Researcher: The target is a bacterial 5-oxoprolinase subunit B family protein.

Target sequence: MAVVYDGPDLAEVAGQTGLSEAEVVAAHTATPWRVAFGGFAPGFAYLVGGDPRLRVPRRAEPRTTVPAGSVGLAGEFSGVYPRASPGGWQLIGRTDVVLWDLDREPPALLAAGATVRFVAVPA

Starting nanobody, numbered sequentially: QVQLQESGGGLVQAGGSLRLSCKASGITFSRYDMTWYRQAPGKERELVALIGSGGGTFTVDSVKGRFTISRDNVQNTVYLEMNNLKPEDTAVYYCNAEAPSLGGEYWGQGTQVTVSS

This is the structural model for those sequences.
């Protein structure tokens, strides 16, 4: 999955983990993630099995609007917001990949048990 | 105010069974993803099982086939059925509720499970 790592929380995540921003991106992209299951919305998947150095708390104050395609971290999870919504996960990047498409069979891109590897791409 | 209350912990012999419950109040329970975590002495808290608001489940490999997560949206309760318990399952078990689109995460106070050899 291609990701532009320009998320508004990337610097905060780096500070909380003791990593540089580049090291956060390297850690997020180097290890494949597993899809646990779909979450709060169609196309949202909890991703597990990533680098344990990326464990960070949720934001104390959630954003009122998180854009669709926002790539987040929370606790041991990563995930991608399939649509604009409020949200408290820390945002490290964005993707243009469509996570829920009713013209697909199945509509969800990320099925339980699948593996996801992130790839950093320029804006 | 939101409250998550775990129950059903206790002392059990190896090979035995327990059923943990976590009753939620102060949230629209059916909109929340529910998670069981555990923490053994001297160890980090670890994920055990997760059930989505839509009923999809995930169970970590170390307890797969022995532990089953379920939910009852009428009773606002999530369950963890634990079978064939082993001494390494000894921990405090915590209930967690999250709806990422609501920005809220809530924790229970935990229930002790002790498995004697």
């Amino acid at each position: 999955m291609a990701v532009v790592y320009d998320g508004p929380d990337l610097a905060e995540v780096a500070g909380q983990t003791g990593l540089s921003e580049a090291e956060v991106v390297a850690a997020h992209t180097a290890t494949p993630w597993r899809v646990a299951f779909g979450g709060f919305a169609p196309g949202f998947a909890y991703l597990v099995g990533g680098d344990p150095r990326l464990r960070v708390p949720r934001r104390a104050e959630p954003r009122t609007t998180v854009p669709a395609g926002s790539v987040g971290l929370a606790g041991e999870f990563s995930g991608v917001y399939p649509r604009a919504s409020p949200g408290g996960w820390q945002l490290i990047g964005r993707t243009d990949v469509v996570l829920w498409d009713l013209d697909r069979e199945p509509p969800a891109l990320l099925a339980a048990g699948a593996t996801v590897r992130f790839v950093a791409v320029p804006a | 105010q939101v409250q998550l209350q775990e129950s059903g912990g206790g002392l059990v012999q190896a090979g035995g069974s327990l059923r943990l419950s976590c009753k939620a109040s102060g949230i629209t329970f059916s909109r929340y993803d529910m998670t069981w975590y555990r923490q053994a002495p001297g160890k980090e808290r670890e994920l055990v099982a997760l059930i989505g608001s839509g009923g999809g489940t995930f169970t970590v490999d170390s307890v797969k086939g022995r532990f089953t997560i379920s939910r009852d949206n009428v009773q606002n309760t999530v369950y963890l059925e634990m079978n064939n318990l082993k001494p390494e399952d000894t921990a405090v078990y915590y209930c967690n509720a999250e709806a990422p689109s609501l920005g809220g995460e809530y924790w229970g106070q935990g229930t002790q499970v002790t498995v004697s050899s």

Modeller: All structures and outcomes here are computed, not measured, so the binding effects may be mistaken.

Researcher: The first variant changes the binder's Phe58 to Tyr in CDR2 and Glu98 to Tyr in CDR3. What happens?

Modeller: Phe58 rests on the target's Ala36 and Val48, while Glu98 forms a salt bridge with its Arg58 and a hydrogen bond with its Trp89. The variant ranks far worse, with no reliable pose. Losing the charge pair, adding bulk or putting a hydroxyl on a nonpolar patch could each be responsible.

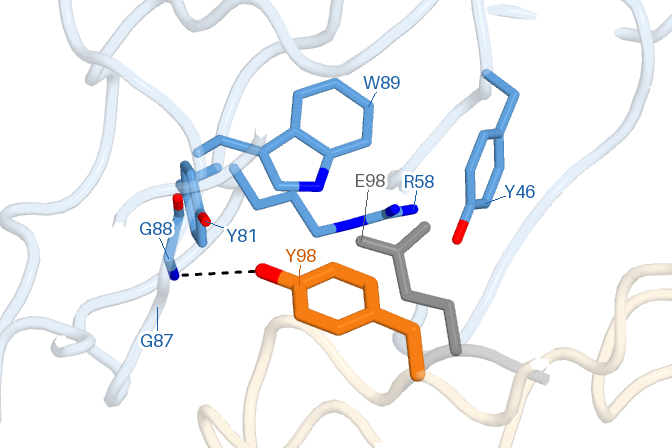
Glu98 to Tyr near the target's Arg58 and Trp89, with the old side chain gray, the new orange and target residues blue. Only one of the repeated predictions is pictured each time, with dashes for its possible hydrogen bonds; some don't hold up in repeat predictions, and the text doesn't count them.

Researcher: What about Gly52 to Leu, in CDR2?

Modeller: Gly52 has no lasting target contact. This ranks worse than the parent. Leucine reaches the target's Phe37 and Tyr46, and binder Glu98 gains packing on target Arg58, but framework Tyr37 loses its packing on target Glu76. The added bulk may shift how the nanobody sits.

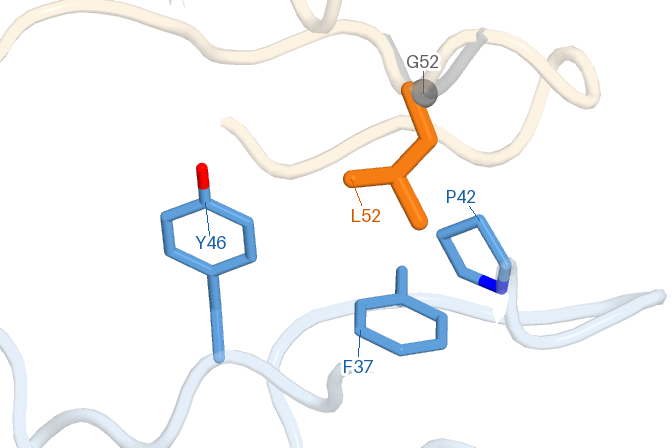
Gly52 to Leu, with the target's Phe37, Pro42 and Tyr46.

Researcher: And Gly103 to Tyr with Glu105 to Asp, both in CDR3?

Modeller: Gly103 grazes the target's Pro62, Gly87 and Gly88, and Glu105 pairs with its Arg58. The result ranks worse, and its placement is uncertain. The ring may crowd those loops, or the shorter acid may struggle to reach the arginine.

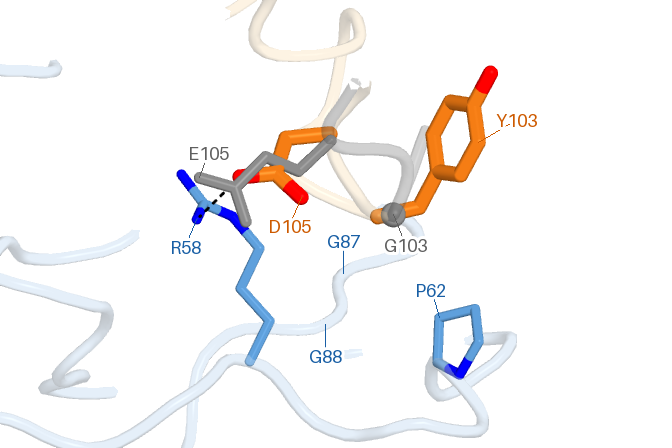
Gly103 to Tyr and Glu105 to Asp, near the target's Arg58, Pro62, Gly87 and Gly88.

Researcher: How do Gly56 to Ala in CDR2 and Pro100 to Val in CDR3 fare?

Modeller: Gly56 brushes the target's Phe37, and Pro100 sits against its Phe40, Phe44 and Trp89. The ranking is about the same, so the parent stays. Binder Ala56 and Phe58 now pack on Phe37, while valine meets the target's Phe40, Tyr46, Tyr81 and Trp89. This aromatic cluster seems to accept another compact, nonpolar residue.

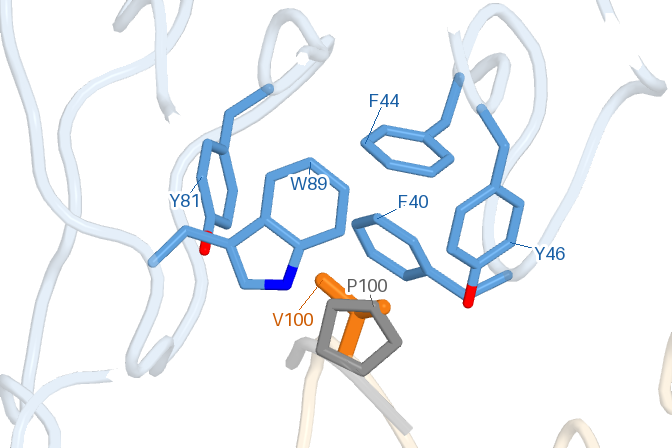
Pro100 to Val among the target's Phe40, Phe44, Tyr46, Tyr81 and Trp89.

Researcher: What of Ser101 to Ala with Gly103 to Ser?

Modeller: Ser101 lightly touches the target's Phe40 and Ser85 to Gly87, and Gly103 skims its Pro62, Gly87 and Gly88. The pair ranks worse, without a dependable pose. Such light contacts explain little, though CDR3 may need glycine's backbone freedom.

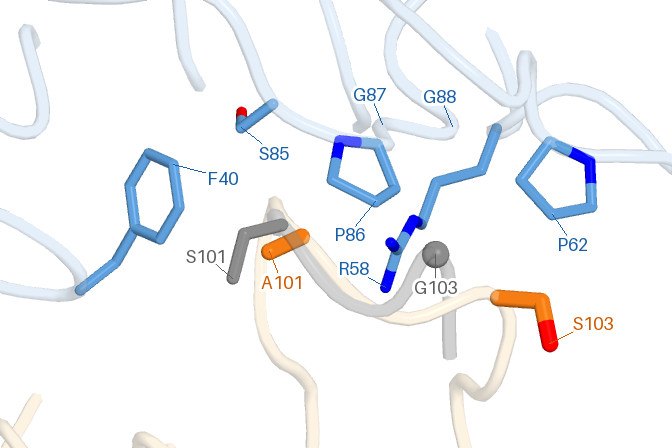
Ser101 to Ala and Gly103 to Ser, near the target's Phe40, Pro62 and Ser85 to Gly88.

Researcher: And Pro100 to Gly alone?

Modeller: That is the proline against the target's Phe40, Phe44 and Trp89. This ranks far worse, and no clear pose emerges. Glycine probably leaves the cluster unfilled and loosens the loop, whereas valine still supplies nonpolar surface.

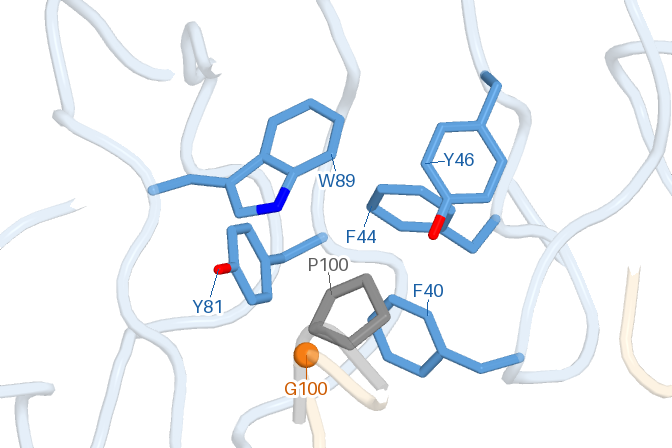
Pro100 to Gly, with the target's Phe40, Phe44, Tyr46, Tyr81 and Trp89.

Researcher: What about Gly54 to Asn in CDR2, with Ser101 to Asn?

Modeller: Gly54 makes no steady contact, and Ser101 only skirts the target's Phe40 and Ser85 to Gly87. The variant ranks better and becomes the parent. Asn54 hydrogen-bonds to the target's Gly38 backbone, and Asn101 packs on Phe40. Binder Pro100 gains a backbone hydrogen bond to target Tyr81, and Glu98 gains packing on target Tyr46 and Arg58. Amides plausibly suit these exposed loops, but neither mutation can take the credit alone.

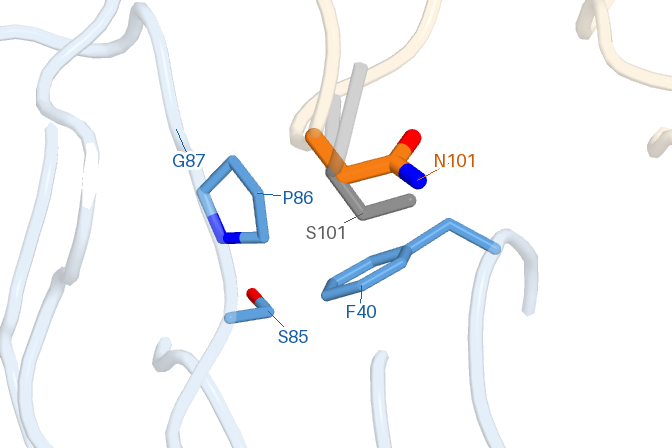
Ser101 to Asn beside the target's Phe40, Ser85, Pro86 and Gly87.

Researcher: How about Asp33 to His in CDR1, with Gly52 to Glu?

Modeller: Asp33 packs against and hydrogen-bonds to the target's Tyr46, and Gly52 now grazes its Phe37. Together they rank far worse, with no trustworthy pose. Histidine may disrupt the hydrogen bond, or glutamate may push a charge against aromatic rings.

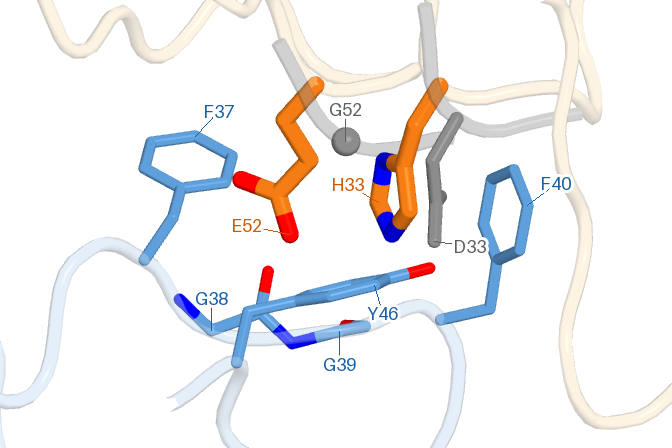
Asp33 to His and Gly52 to Glu, near the target's Phe37 to Phe40 and Tyr46.

Researcher: And Ser53 to Val in CDR2, with Gly103 to Ser?

Modeller: Ser53 brushes the target's Phe40, and Gly103 its Pro62. This one ranks worse. Both replacements remain in marginal contact, and binder Glu98 loses its packing on target Tyr46. Ser103 again accompanies a decline, which points to it without isolating it.

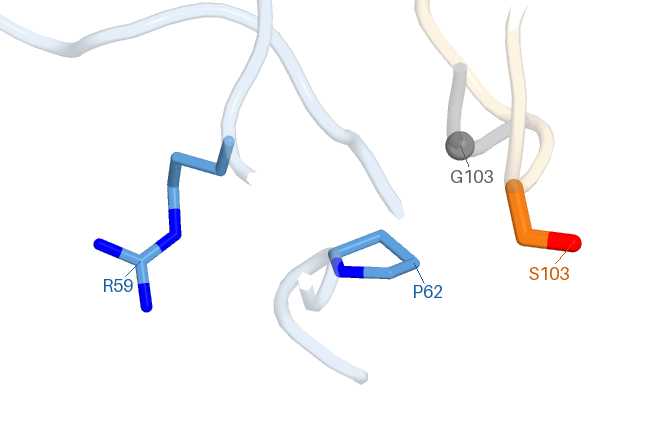
Gly103 to Ser near the target's Arg59 and Pro62.

Researcher: What does Gly56 to Trp do?

Modeller: Gly56 lies at the edge of the target's Phe37. With tryptophan, the design ranks worse, although the new ring packs on Phe37. The contacts don't explain the drop. Since the alanine variant holds level, size may be the problem.

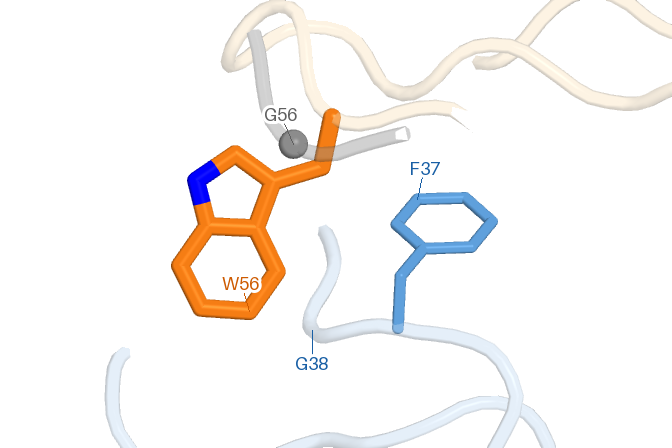
Gly56 to Trp beside the target's Phe37 and Gly38.

Researcher: And Ile51 to Phe in CDR2, with Pro100 to Trp?

Modeller: Ile51 just reaches the target's Phe37. Pro100 now nestles among its Phe40, Phe44, Tyr46, Tyr81 and Trp89. The combination ranks worse. Phe51 has no steady contact, while Trp100 picks up the target's Ala41 and Pro82 but gives up Tyr46, Trp89 and the backbone bond to Tyr81. It is probably too large to sit as proline does, though Phe51 may contribute.

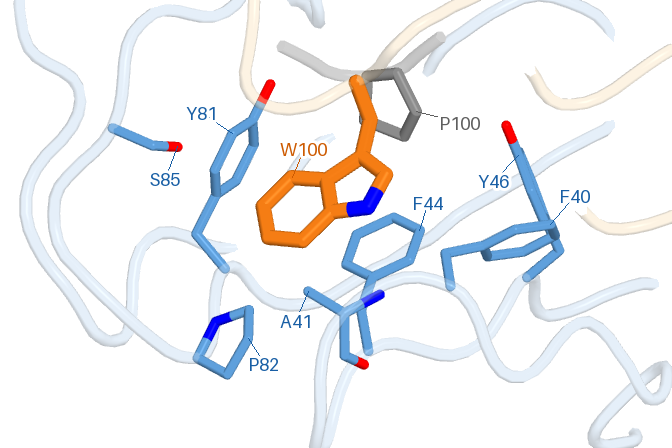
Pro100 to Trp among the target's Phe40, Ala41, Phe44, Tyr46, Tyr81 and Pro82.

Researcher: What about Asp33 to Tyr alone?

Modeller: Asp33 is the hydrogen-bond partner of the target's Tyr46. The mutation ranks far worse, leaving the pose unresolved. Like the histidine variant, it suggests this spot suits a short acceptor for the tyrosine hydroxyl and has little room for a ring.

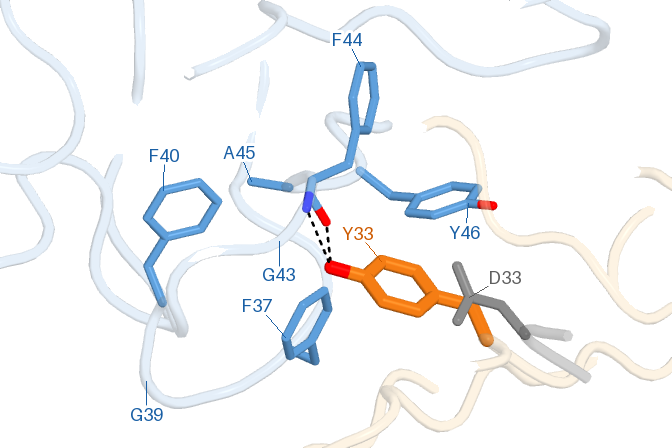
Asp33 to Tyr near the target's Phe37, Gly39, Phe40 and Tyr46.

Researcher: And Gly52 to Arg?

Modeller: Gly52 has only its faint contact with the target's Phe37. Arginine ranks far worse and yields no credible pose. The leucine, glutamate and arginine variants all fall behind, so space is probably tight here, with charge perhaps an added cost.

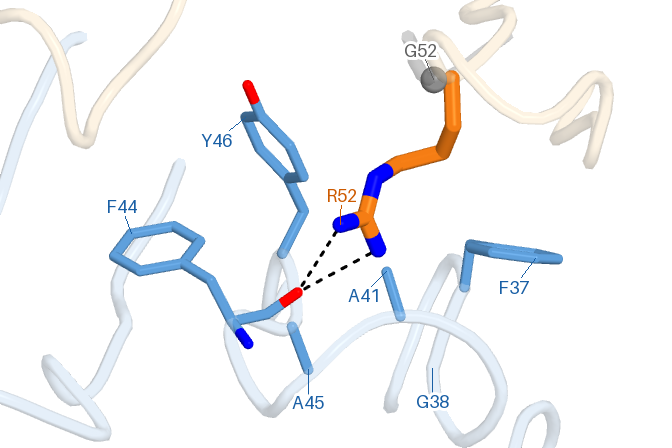
Gly52 to Arg near the target's Phe37, Phe44 and Tyr46.

Researcher: How do Glu98 to Ser and Leu102 to Ala, both in CDR3, fare?

Modeller: Glu98 has its salt bridge to the target's Arg58 and hydrogen bonds to its Tyr46 and Trp89. Leu102 makes no lasting contact. This variant ranks better and is the new parent. Ser98 hydrogen-bonds to Arg58, and binder Ala102 and Gly104 form backbone hydrogen bonds with target Gly88 and Arg59 respectively, though Glu105 loses its packing on Arg58. Smaller side chains may let the loop settle closer. The Glu98 salt bridge appears dispensable, at least in this pairing.

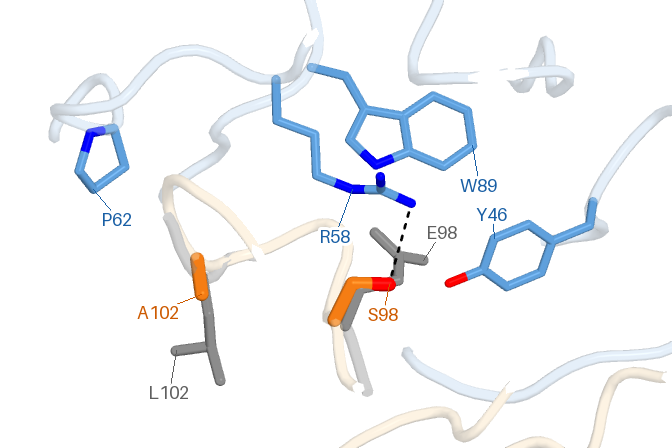
Glu98 to Ser and Leu102 to Ala, near the target's Tyr46, Arg58, Pro62 and Trp89.

Researcher: What about Leu50 to Gly, in CDR2?

Modeller: Leu50 packs against the target's Tyr46. Glycine ranks better and is carried forward. It scarcely touches the target's Phe37, but binder Thr35 now packs on that ring, and Glu105 regains its packing on target Arg58. Removing leucine probably lets the surfaces fit more closely.

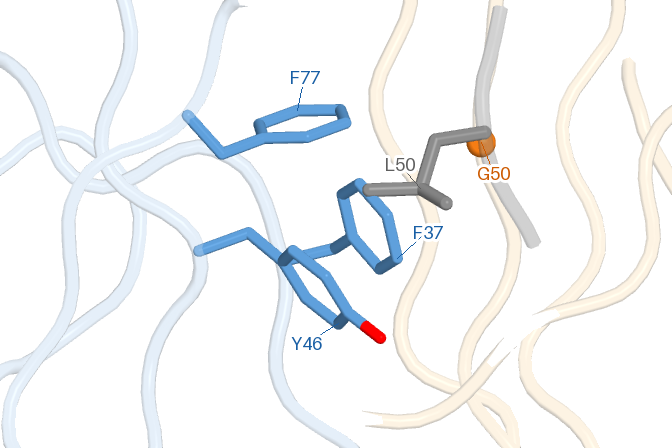
Leu50 to Gly, with the target's Phe37, Tyr46 and Phe77.

Researcher: And Asn54 to Gly with Ala102 to Gly?

Modeller: In this parent, Asn54 only skims the target's Gly38 and Gly39, and Ala102 its Gly88. The pair ranks worse. Gly54 loses contact, while Gly102 brushes the target's Pro62 and Pro86 to Gly88. Those changes explain little, but the glycines may make the loops too flexible.

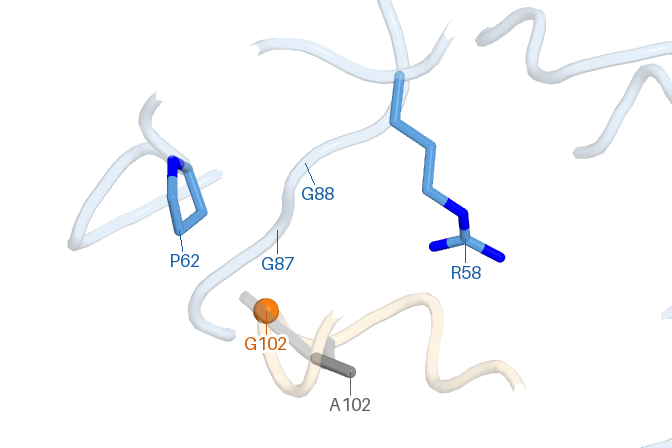
Ala102 to Gly near the target's Arg58, Pro62, Gly87 and Gly88.

Researcher: What of Gly50 to Leu with Asn54 to Asp?

Modeller: Gly50 grazes the target's Phe37, and Asn54 its Gly38 and Gly39. Against the parent, this ranks worse. Leucine packs on the target's Phe37, Tyr46 and Phe77, and Asp54 stays peripheral. However, binder Thr35 loses Phe37, and Ser53 loses a hydrogen bond to the target's Phe40 backbone. That fits leucine holding its neighbours away, although the new charge may also matter.

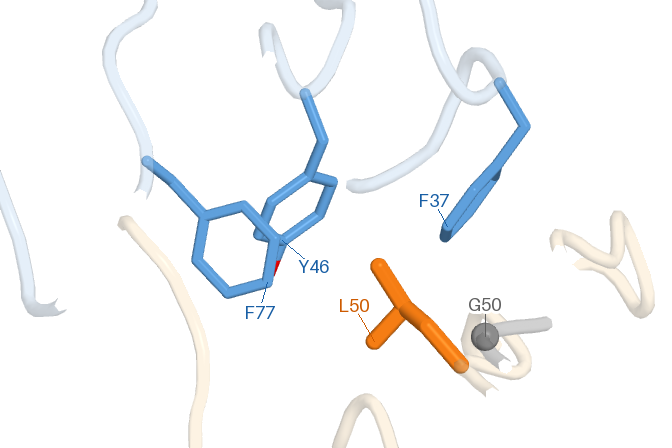
Gly50 to Leu, with the target's Phe37, Tyr46 and Phe77.

Researcher: Which design is best overall?

Modeller: It combines Leu50 to Gly, Gly54 to Asn, Glu98 to Ser, Ser101 to Asn and Leu102 to Ala. It ranks far better than the start, with a confidently predicted interface.

Final sequence: QVQLQESGGGLVQAGGSLRLSCKASGITFSRYDMTWYRQAPGKERELVAGIGSNGGTFTVDSVKGRFTISRDNVQNTVYLEMNNLKPEDTAVYYCNASAPNAGGEYWGQGTQVTVSS

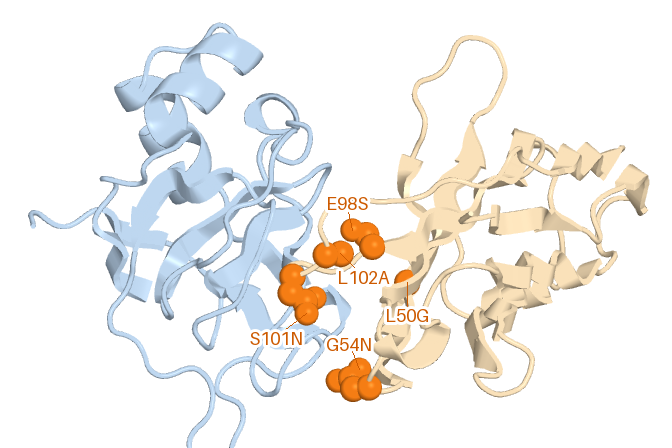
The final complex, with the target pale blue, the binder pale orange and side chains that differ from the start as orange spheres.

Researcher: So what does this target want from a binder?

Modeller: The predictions favor a compact nonpolar residue at binder position 100, ideally proline, within the target's aromatic cluster, and a short acceptor, Asp33, at its Tyr46. Binder Phe58 and Thr35 cover the target's strand around Phe37, while Ser53 hydrogen-bonds to its Phe40 backbone and Asn101 packs on that residue. Binder Ser98 and Glu105 attend the target's Arg58.

The framework adds Tyr37 and Leu47 against target Glu76 and Phe77, and the acids Glu44 and Asp61 opposite target Arg55 and Arg34, though no variant tests these.

Elsewhere, the predictions favor leaving room: glycine at binder positions 50, 52 and probably 103, and a small residue at 56. They argue against rings at 33, long or charged side chains at 52, and either glycine or great bulk at 100. Extra contact from one large side chain often comes with a poorer predicted fit overall.